# Replacements in a minibinder against a DUF402 protein

The target was a DUF402 domain-containing protein from Actinomycetes.

Target sequence: MSERHGFLGPLGQVDGHWVVGNYPHPGRAWLTFRKDGIYQHTRKAEEQLIPWSRFMLFNRFTLGAKYPSKGQYGVRALFFGGARGYLHVTLRHPYEDWLLTFDGHPHRYTLTDMLLFEALLASTINDGEAHRLGDGDWLRRAVEHLTRERPRTTHRIRKAVKEAREL

Starting binder, 64 residues: MSKETKEAFLEFFIKKLKEAIKNGDPRYPLVSPESFDEIVEEFEKALEKGEDAAIKVYKKYLGR

Predicted structure:
Amino acid sequence: MSERHGFLGPLGQVDGHWVVGNYPHPGRAWLTFRKDGIYQHTRKAEEQLIPWSRFMLFNRFTLGAKYPSKGQYGVRALFFGGARGYLHVTLRHPYEDWLLTFDGHPHRYTLTDMLLFEALLASTINDGEAHRLGDGDWLRRAVEHLTRERPRTTHRIRKAVKEAREL
Amino acid sequence: MSKETKEAFLEFFIKKLKEAIKNGDPRYPLVSPESFDEIVEEFEKALEKGEDAAIKVYKKYLGR
């Protein structure tokens, strides 16, 4: 079984790859963050690259109904009606809404960890810096900073993410 | 922005506005049938300034 390292919510490093979801489980969907973009692996073993240059806006991130922690994320999953997590973005060229879906949560993580990851995604994508998510060394440093800071309020989460973007 | 790119972004924005109106989505309190034409005009003017300006208008009306 592949070992996961360097966690931030559903994001983890597996076999030298930054992934979201149950990589490399057959029949599951996952996301891989690479230099050239996010690679979406589908349940049918199809792969699609979404280049970083296409990312225009962050809209939503949800963990799906199978997330083991109760509370607000469970309600969000029910609202979208799916067992699957997803990253909802607006892409350019062409302009479209896109759902980057993933399955499975191979490890437990807190709501705070999820909010930190969501804030990092939102901050980088909305400020035109989505490509930094593909810089594996920077991403490792950002994850280490955010997990060390352990912010517990919305204000402190935003501050920690701003600090991480300056690394 | 090319003329073609401006037209594509405008078409996408209008589609999103119409969806928000049709669904009566309370997350978008500034979007209504009554404000539709004014919002589209604001977005068209922003497109002439560039994509970043247009994105700001998009966020104003359709941002979460």

All structures and binding changes described here were predicted by computation, not observed in experiments.

## Around the target's Y95

In round 1, when it came to E51L, predicted binding got far worse. On binder helix 3, E51 had made a salt bridge with the target's R92 and a hydrogen bond to its Y95. A leucine side chain can do neither, which probably explained the loss, although the variant could not be placed reliably.

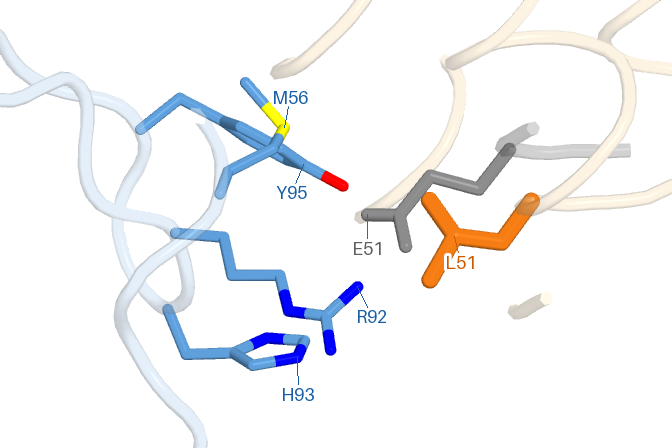
E51L, with the old side chain in gray, the new one in orange and target residues M56, R92, H93 and Y95 in blue. Dashes in these pictures mark polar contacts in a single prediction; a bond that most other predictions lack is treated as absent in the text.

Making F12N in round 2 sent computed binding sharply down. The phenylalanine, on helix 1, had rested against the target's T90, Y95 and E96, which the small, polar asparagine only grazed. The binder shifted and gained hydrogen bonds through its K16 and R27, but these apparently could not make up for the ring's packing.

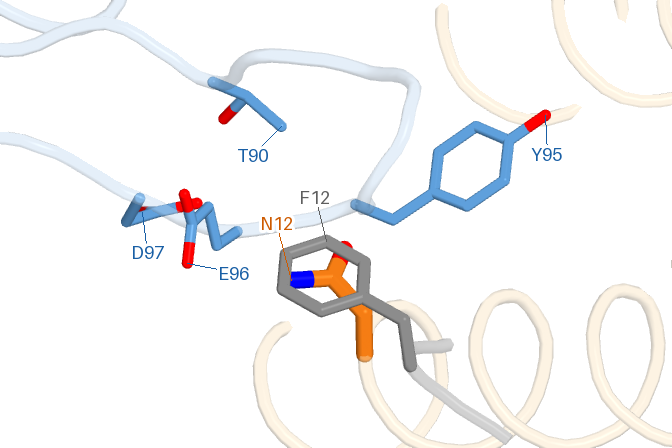
F12N beside target residues T90, Y95, E96 and D97.

## Helix 3 and the tail

The verdict on G63A, in round 3, was a predicted gain in affinity, and this design became the current lead. Neither residue held a steady contact with the target from the loop after helix 3. Replacing a flexible glycine may have steadied the end of the helix.

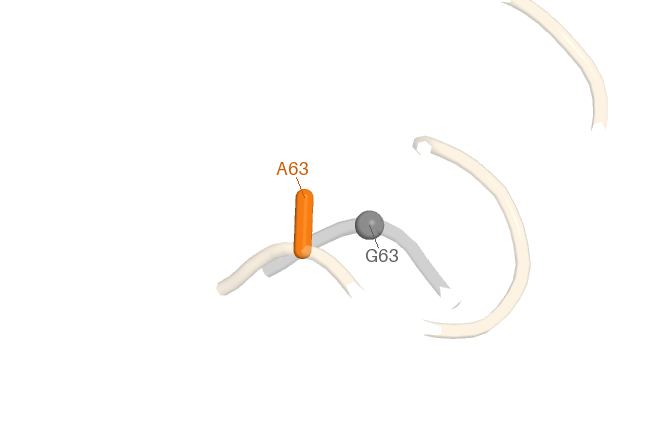
G63A, with no target residue near enough to draw.

Round 4's Y58F amounted to a downgrade in modelled binding. Either ring on helix 3 leaned on the target's L57, but the binder's K59 lost a hydrogen bond to the backbone of target N126. Removing the hydroxyl may have subtly changed how the helix sat in this design.

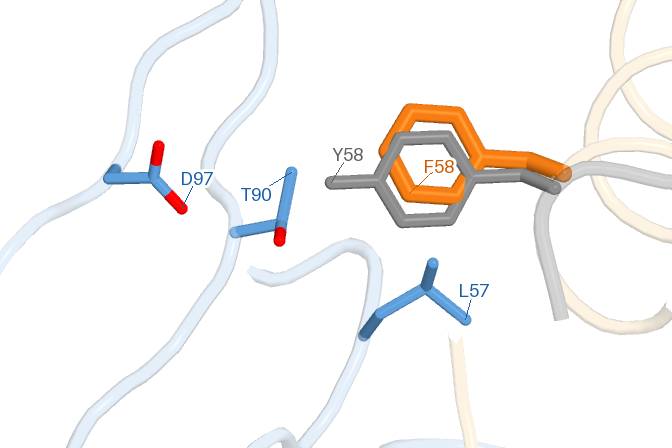
Y58F with target residues L57, T90 and D97.

## The face of helix 1

Swapping in A8K/F12Y/I55M in round 5 left a far weaker predicted binder. On helix 1, K8 only brushed the target's Y95, as alanine had, while Y12 kept the ring's contacts and added a hydrogen bond to target D97. M55, on helix 3, reached target L57 as well as M56. These contacts did not explain the drop.

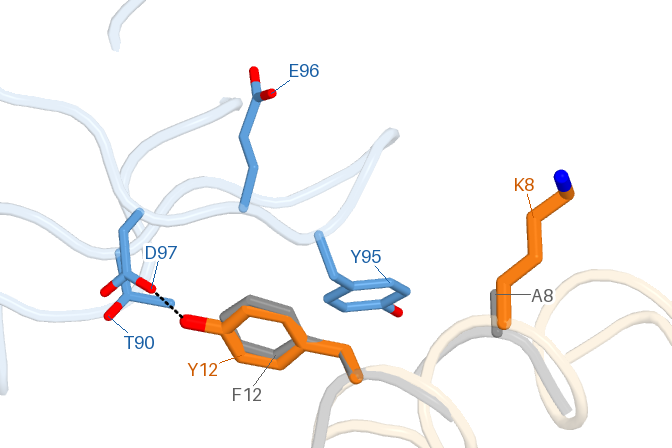
F12Y and A8K with target residues T90, Y95, E96 and D97.

Evaluating F12M/K16A/N23E in round 6 suggested much poorer binding, with no dependable model of the complex. These helix 1 replacements removed both the F12 ring and the lysine that had paired with the target's D97; N23 had made no lasting contact. Either loss could have mattered, but their effects were not separated.

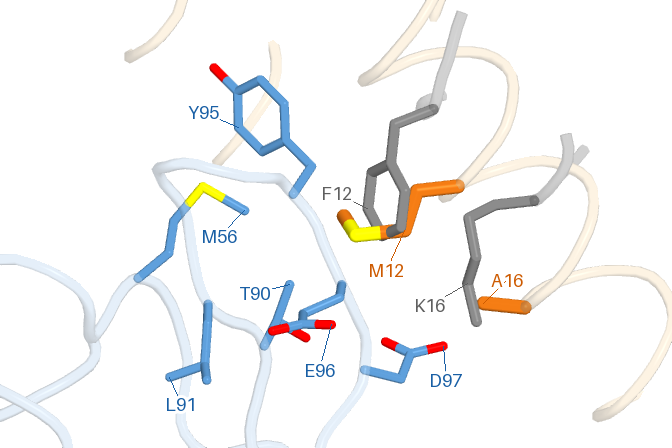
F12M and K16A near target residues including T90, Y95, E96 and D97.

With T5E/F9L/Y58F, in round 7, predicted binding got much worse. On helix 1, T5 had sat against the target's Y95, whereas glutamate merely skimmed it and H93. The binder's L9 still met target M56 and Y95, though with a smaller side chain, and its F58 still met L57. Thinner packing around Y95 may have added to the cost seen for Y58F alone.

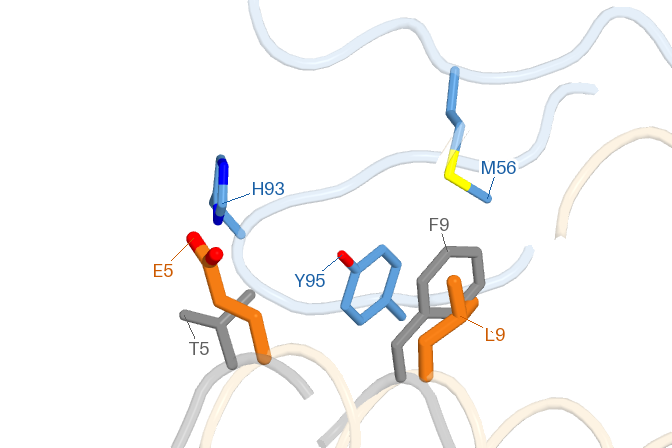
F9L and T5E with target residues M56, H93 and Y95.

## Helix 2, the preceding loop and position 9

Making S35T in round 8 brought computed binding down. Neither residue at this helix 2 position engaged the target steadily. The binder's R27 also moved away from the target's like-charged R60, which would ordinarily help, so the contacts offered no explanation.

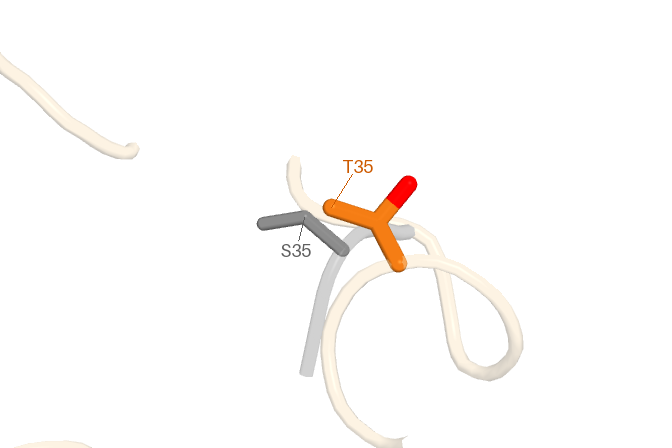
S35T, with the old binder laid onto the new pose and no target residue close enough to show.

Round 9's F9R/D25M/R27K was predicted to be strongly affinity-reducing, and its binding geometry was uncertain. F9 had lain against the target's M56 and Y95. In the binder's loop, D25 had grazed target F80, and R27 had rested on it. Putting a charge into F9's hydrophobic contact was a plausible cause, though the loop replacements may have contributed.

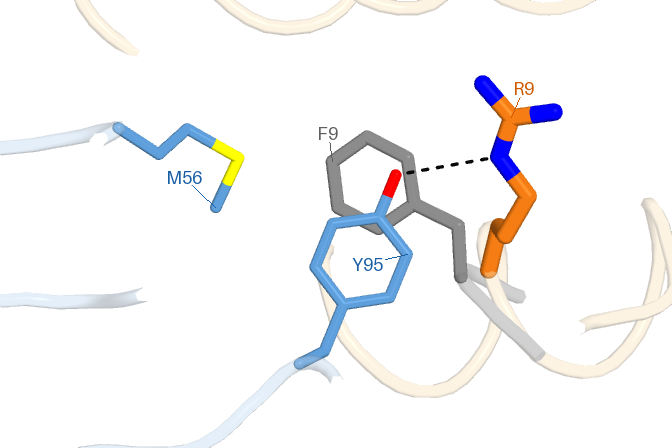
F9R beside target residues M56 and Y95.

## Facing the target's M56 and L57

In round 10, I39N/Y58F/L62F came out as an upgrade to predicted binding and became the current lead, retaining G63A. Where Y58 had met the target's L57, F58 now spread across M56, L57 and T90. Further along helix 3, F62 lightly touched target L57 and N59, which leucine had not, while position 39 on helix 2 stayed out of contact. The binder also gained packing from F12 to target D97 and a hydrogen bond from E51 to target H93, though its K59 left L57. Since Y58F alone had hurt, its companions evidently mattered, perhaps because the neighbouring rings seated helix 3 differently.

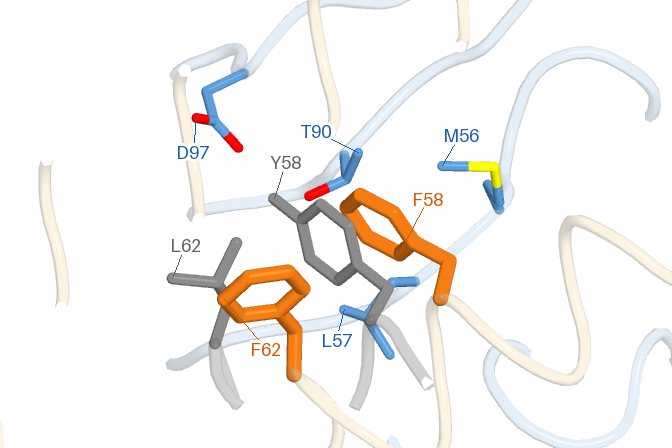
Y58F and L62F with target residues M56, L57, T90 and D97.

Swapping in F62I in round 11 left the binder much weaker in the prediction. Isoleucine lost the ring's light contacts and the binder shifted, parting its F58 from target M56, its F12 from D97 and its E51 from H93. I55 gained contact with target L57, evidently too little to compensate. The F62 ring seemed to support the interface more than its own contacts implied.

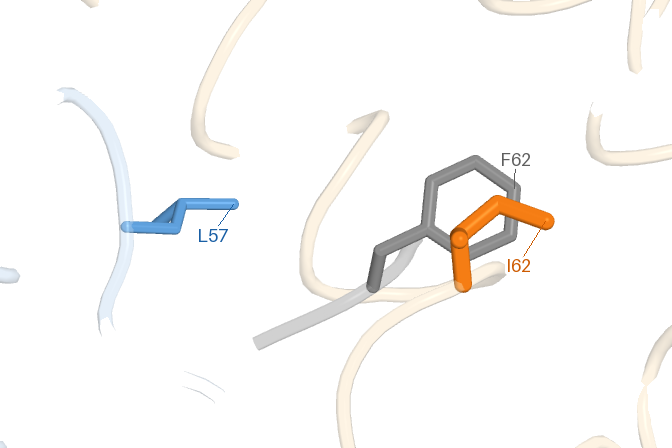
F62I beside the target's L57.

Assessing P33E/F58M/F62L in round 12 pointed to far poorer computed binding. M58 kept the target's L57 but lost M56 and T90, and neither L62 nor E33, on helix 2, held a contact. A salt bridge appeared between the binder's K59 and target D127, but losing both rings probably outweighed it. Removing the proline may also have played a part.

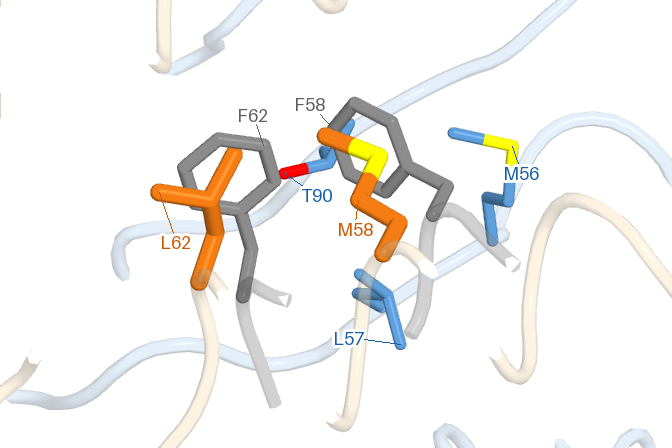
F58M and F62L with target residues M56, L57 and T90.

When it came to F9D, in round 13, predicted binding got far worse. Aspartate still touched the target's Y95 but no longer reached M56, and Y95 lost its contacts with the binder's T5 and E51. Although the binder's K59 moved onto M56, a short, charged residue seemed a poor match for this nonpolar surface.

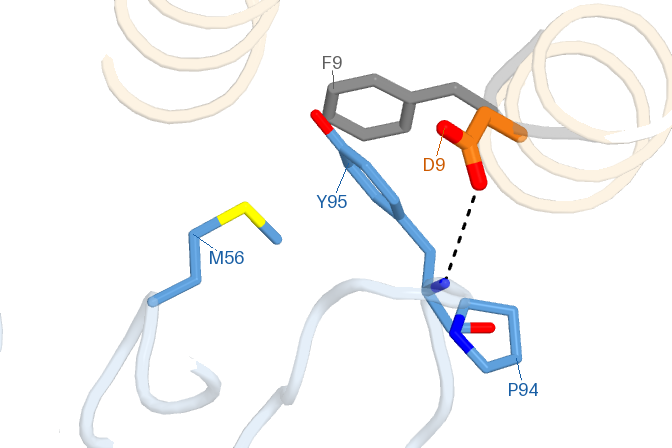
F9D with target residues M56, P94 and Y95.

## Position 14 and the edge near the target's N126

Making I14K in round 14 sent predicted binding up, and it was carried into the current lead. Neither residue at this helix 1 position had a persistent target contact, and the binder's F12 lost its packing against target D97, so the contacts did not account for the gain. Lysine may simply have suited a solvent-facing site better.

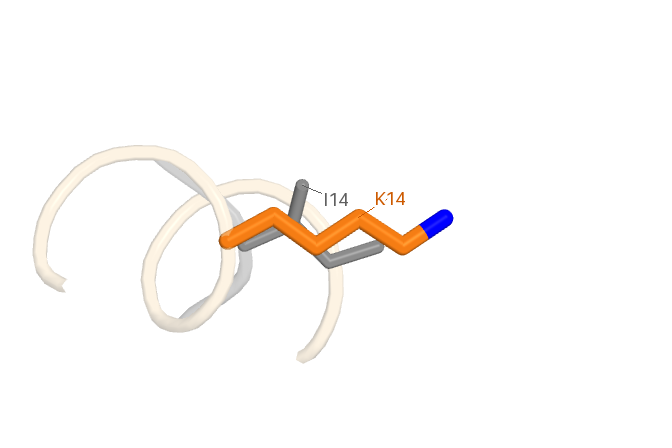
I14K, with no target residue within drawing distance.

Round 15's A63Q was essentially neutral for modelled binding and was not kept. In the tail, glutamine settled against the target's L57 and N126, which alanine had only brushed, but the binder's K59 stopped packing against N126. The exchange may have cancelled out.

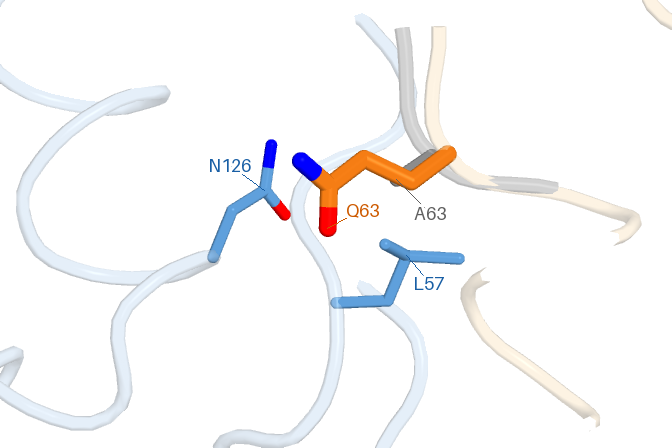
A63Q beside target residues L57 and N126.

Swapping in F9W/Y28F/K59M in round 16 gave a far weaker predicted binder, with no trustworthy placement on the target. K59 had hydrogen-bonded to the backbone of target N126, which a methionine side chain could not reproduce, and tryptophan may have been too bulky against target M56 and Y95. The binder's loop residue Y28 had only skimmed target N59. No single replacement could be blamed.

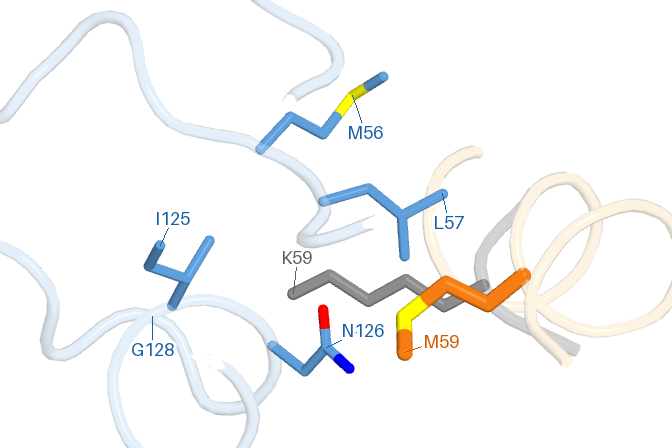
K59M with target residues M56, L57, I125, N126 and G128.

## Around the target's R92

I55Y, in round 17, was computed to be affinity-reducing. Like isoleucine, this helix 3 tyrosine lay against the target's M56 and R92, and it added a hydrogen bond to R92. However, the binder's E51 lost its salt bridge to that arginine, and its K59 lost packing against target N126. The new bond appeared to displace a more useful interaction.

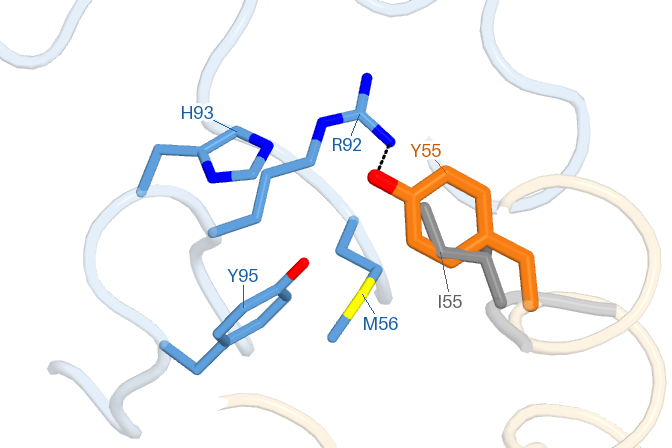
I55Y with target residues M56, R92, H93 and Y95.

Round 18's R27N/E51N/F62L amounted to a large downgrade in predicted binding. E51 had bonded to the target's R92, H93 and Y95, whereas the shorter, neutral asparagine scarcely reached R92 and Y95. L62 made no steady contact, and the binder's F58 left target T90. N27 removed a like-charge approach to target R60, but the binder's R64 moved close instead. The losses at positions 51 and 62 were the likelier causes, given the earlier single replacements.

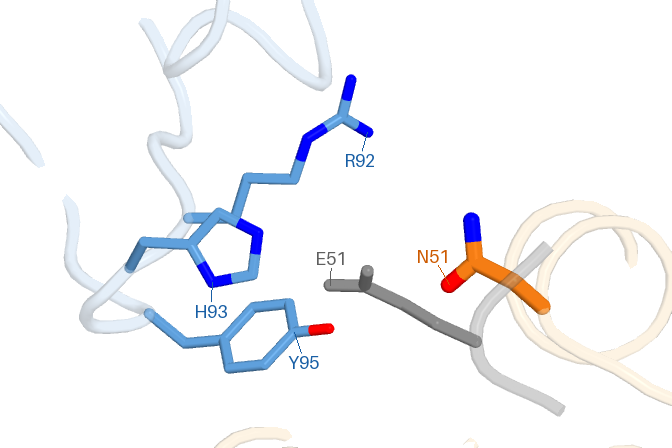
E51N beside target residues R92, H93 and Y95.

## The whole interface

The best design came from round 14 and carried I14K/I39N/Y58F/L62F/G63A. It was predicted to bind far better than the starting binder, with a confidently modelled interface.

Final sequence: MSKETKEAFLEFFKKKLKEAIKNGDPRYPLVSPESFDENVEEFEKALEKGEDAAIKVFKKYFAR

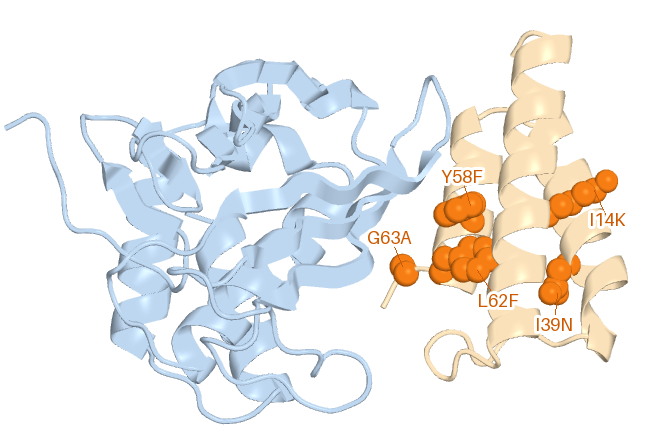
The final complex, with the target pale blue, the binder pale orange and side chains that differ from the start as orange spheres.

The predictions favored a binder that covered the target's M56, L57, T90 and Y95 with nonpolar side chains: phenylalanine at 9 and 12, isoleucine at 55, and phenylalanine at 58 when accompanied by F62, a pair introduced together with N39. Around that patch, the binder's E51 engaged target R92, H93 and Y95, apparently needing glutamate's charge and reach. The best design also kept T5 against target Y95, K16 paired with target D97 and K59 bonded to the backbone of target N126, although none of these was replaced alone.

Outside the main contact surface, the predictions preferred lysine at 14, serine over threonine at 35, and alanine or glutamine over glycine at 63. They disfavored a charge at 9, a small polar residue at 12, a neutral residue at 51, tyrosine at 55, and removing the ring at 62 once F58 was present. An extra hydrogen bond or salt bridge did not rescue predicted binding when the aromatic packing or E51's salt bridge was lost.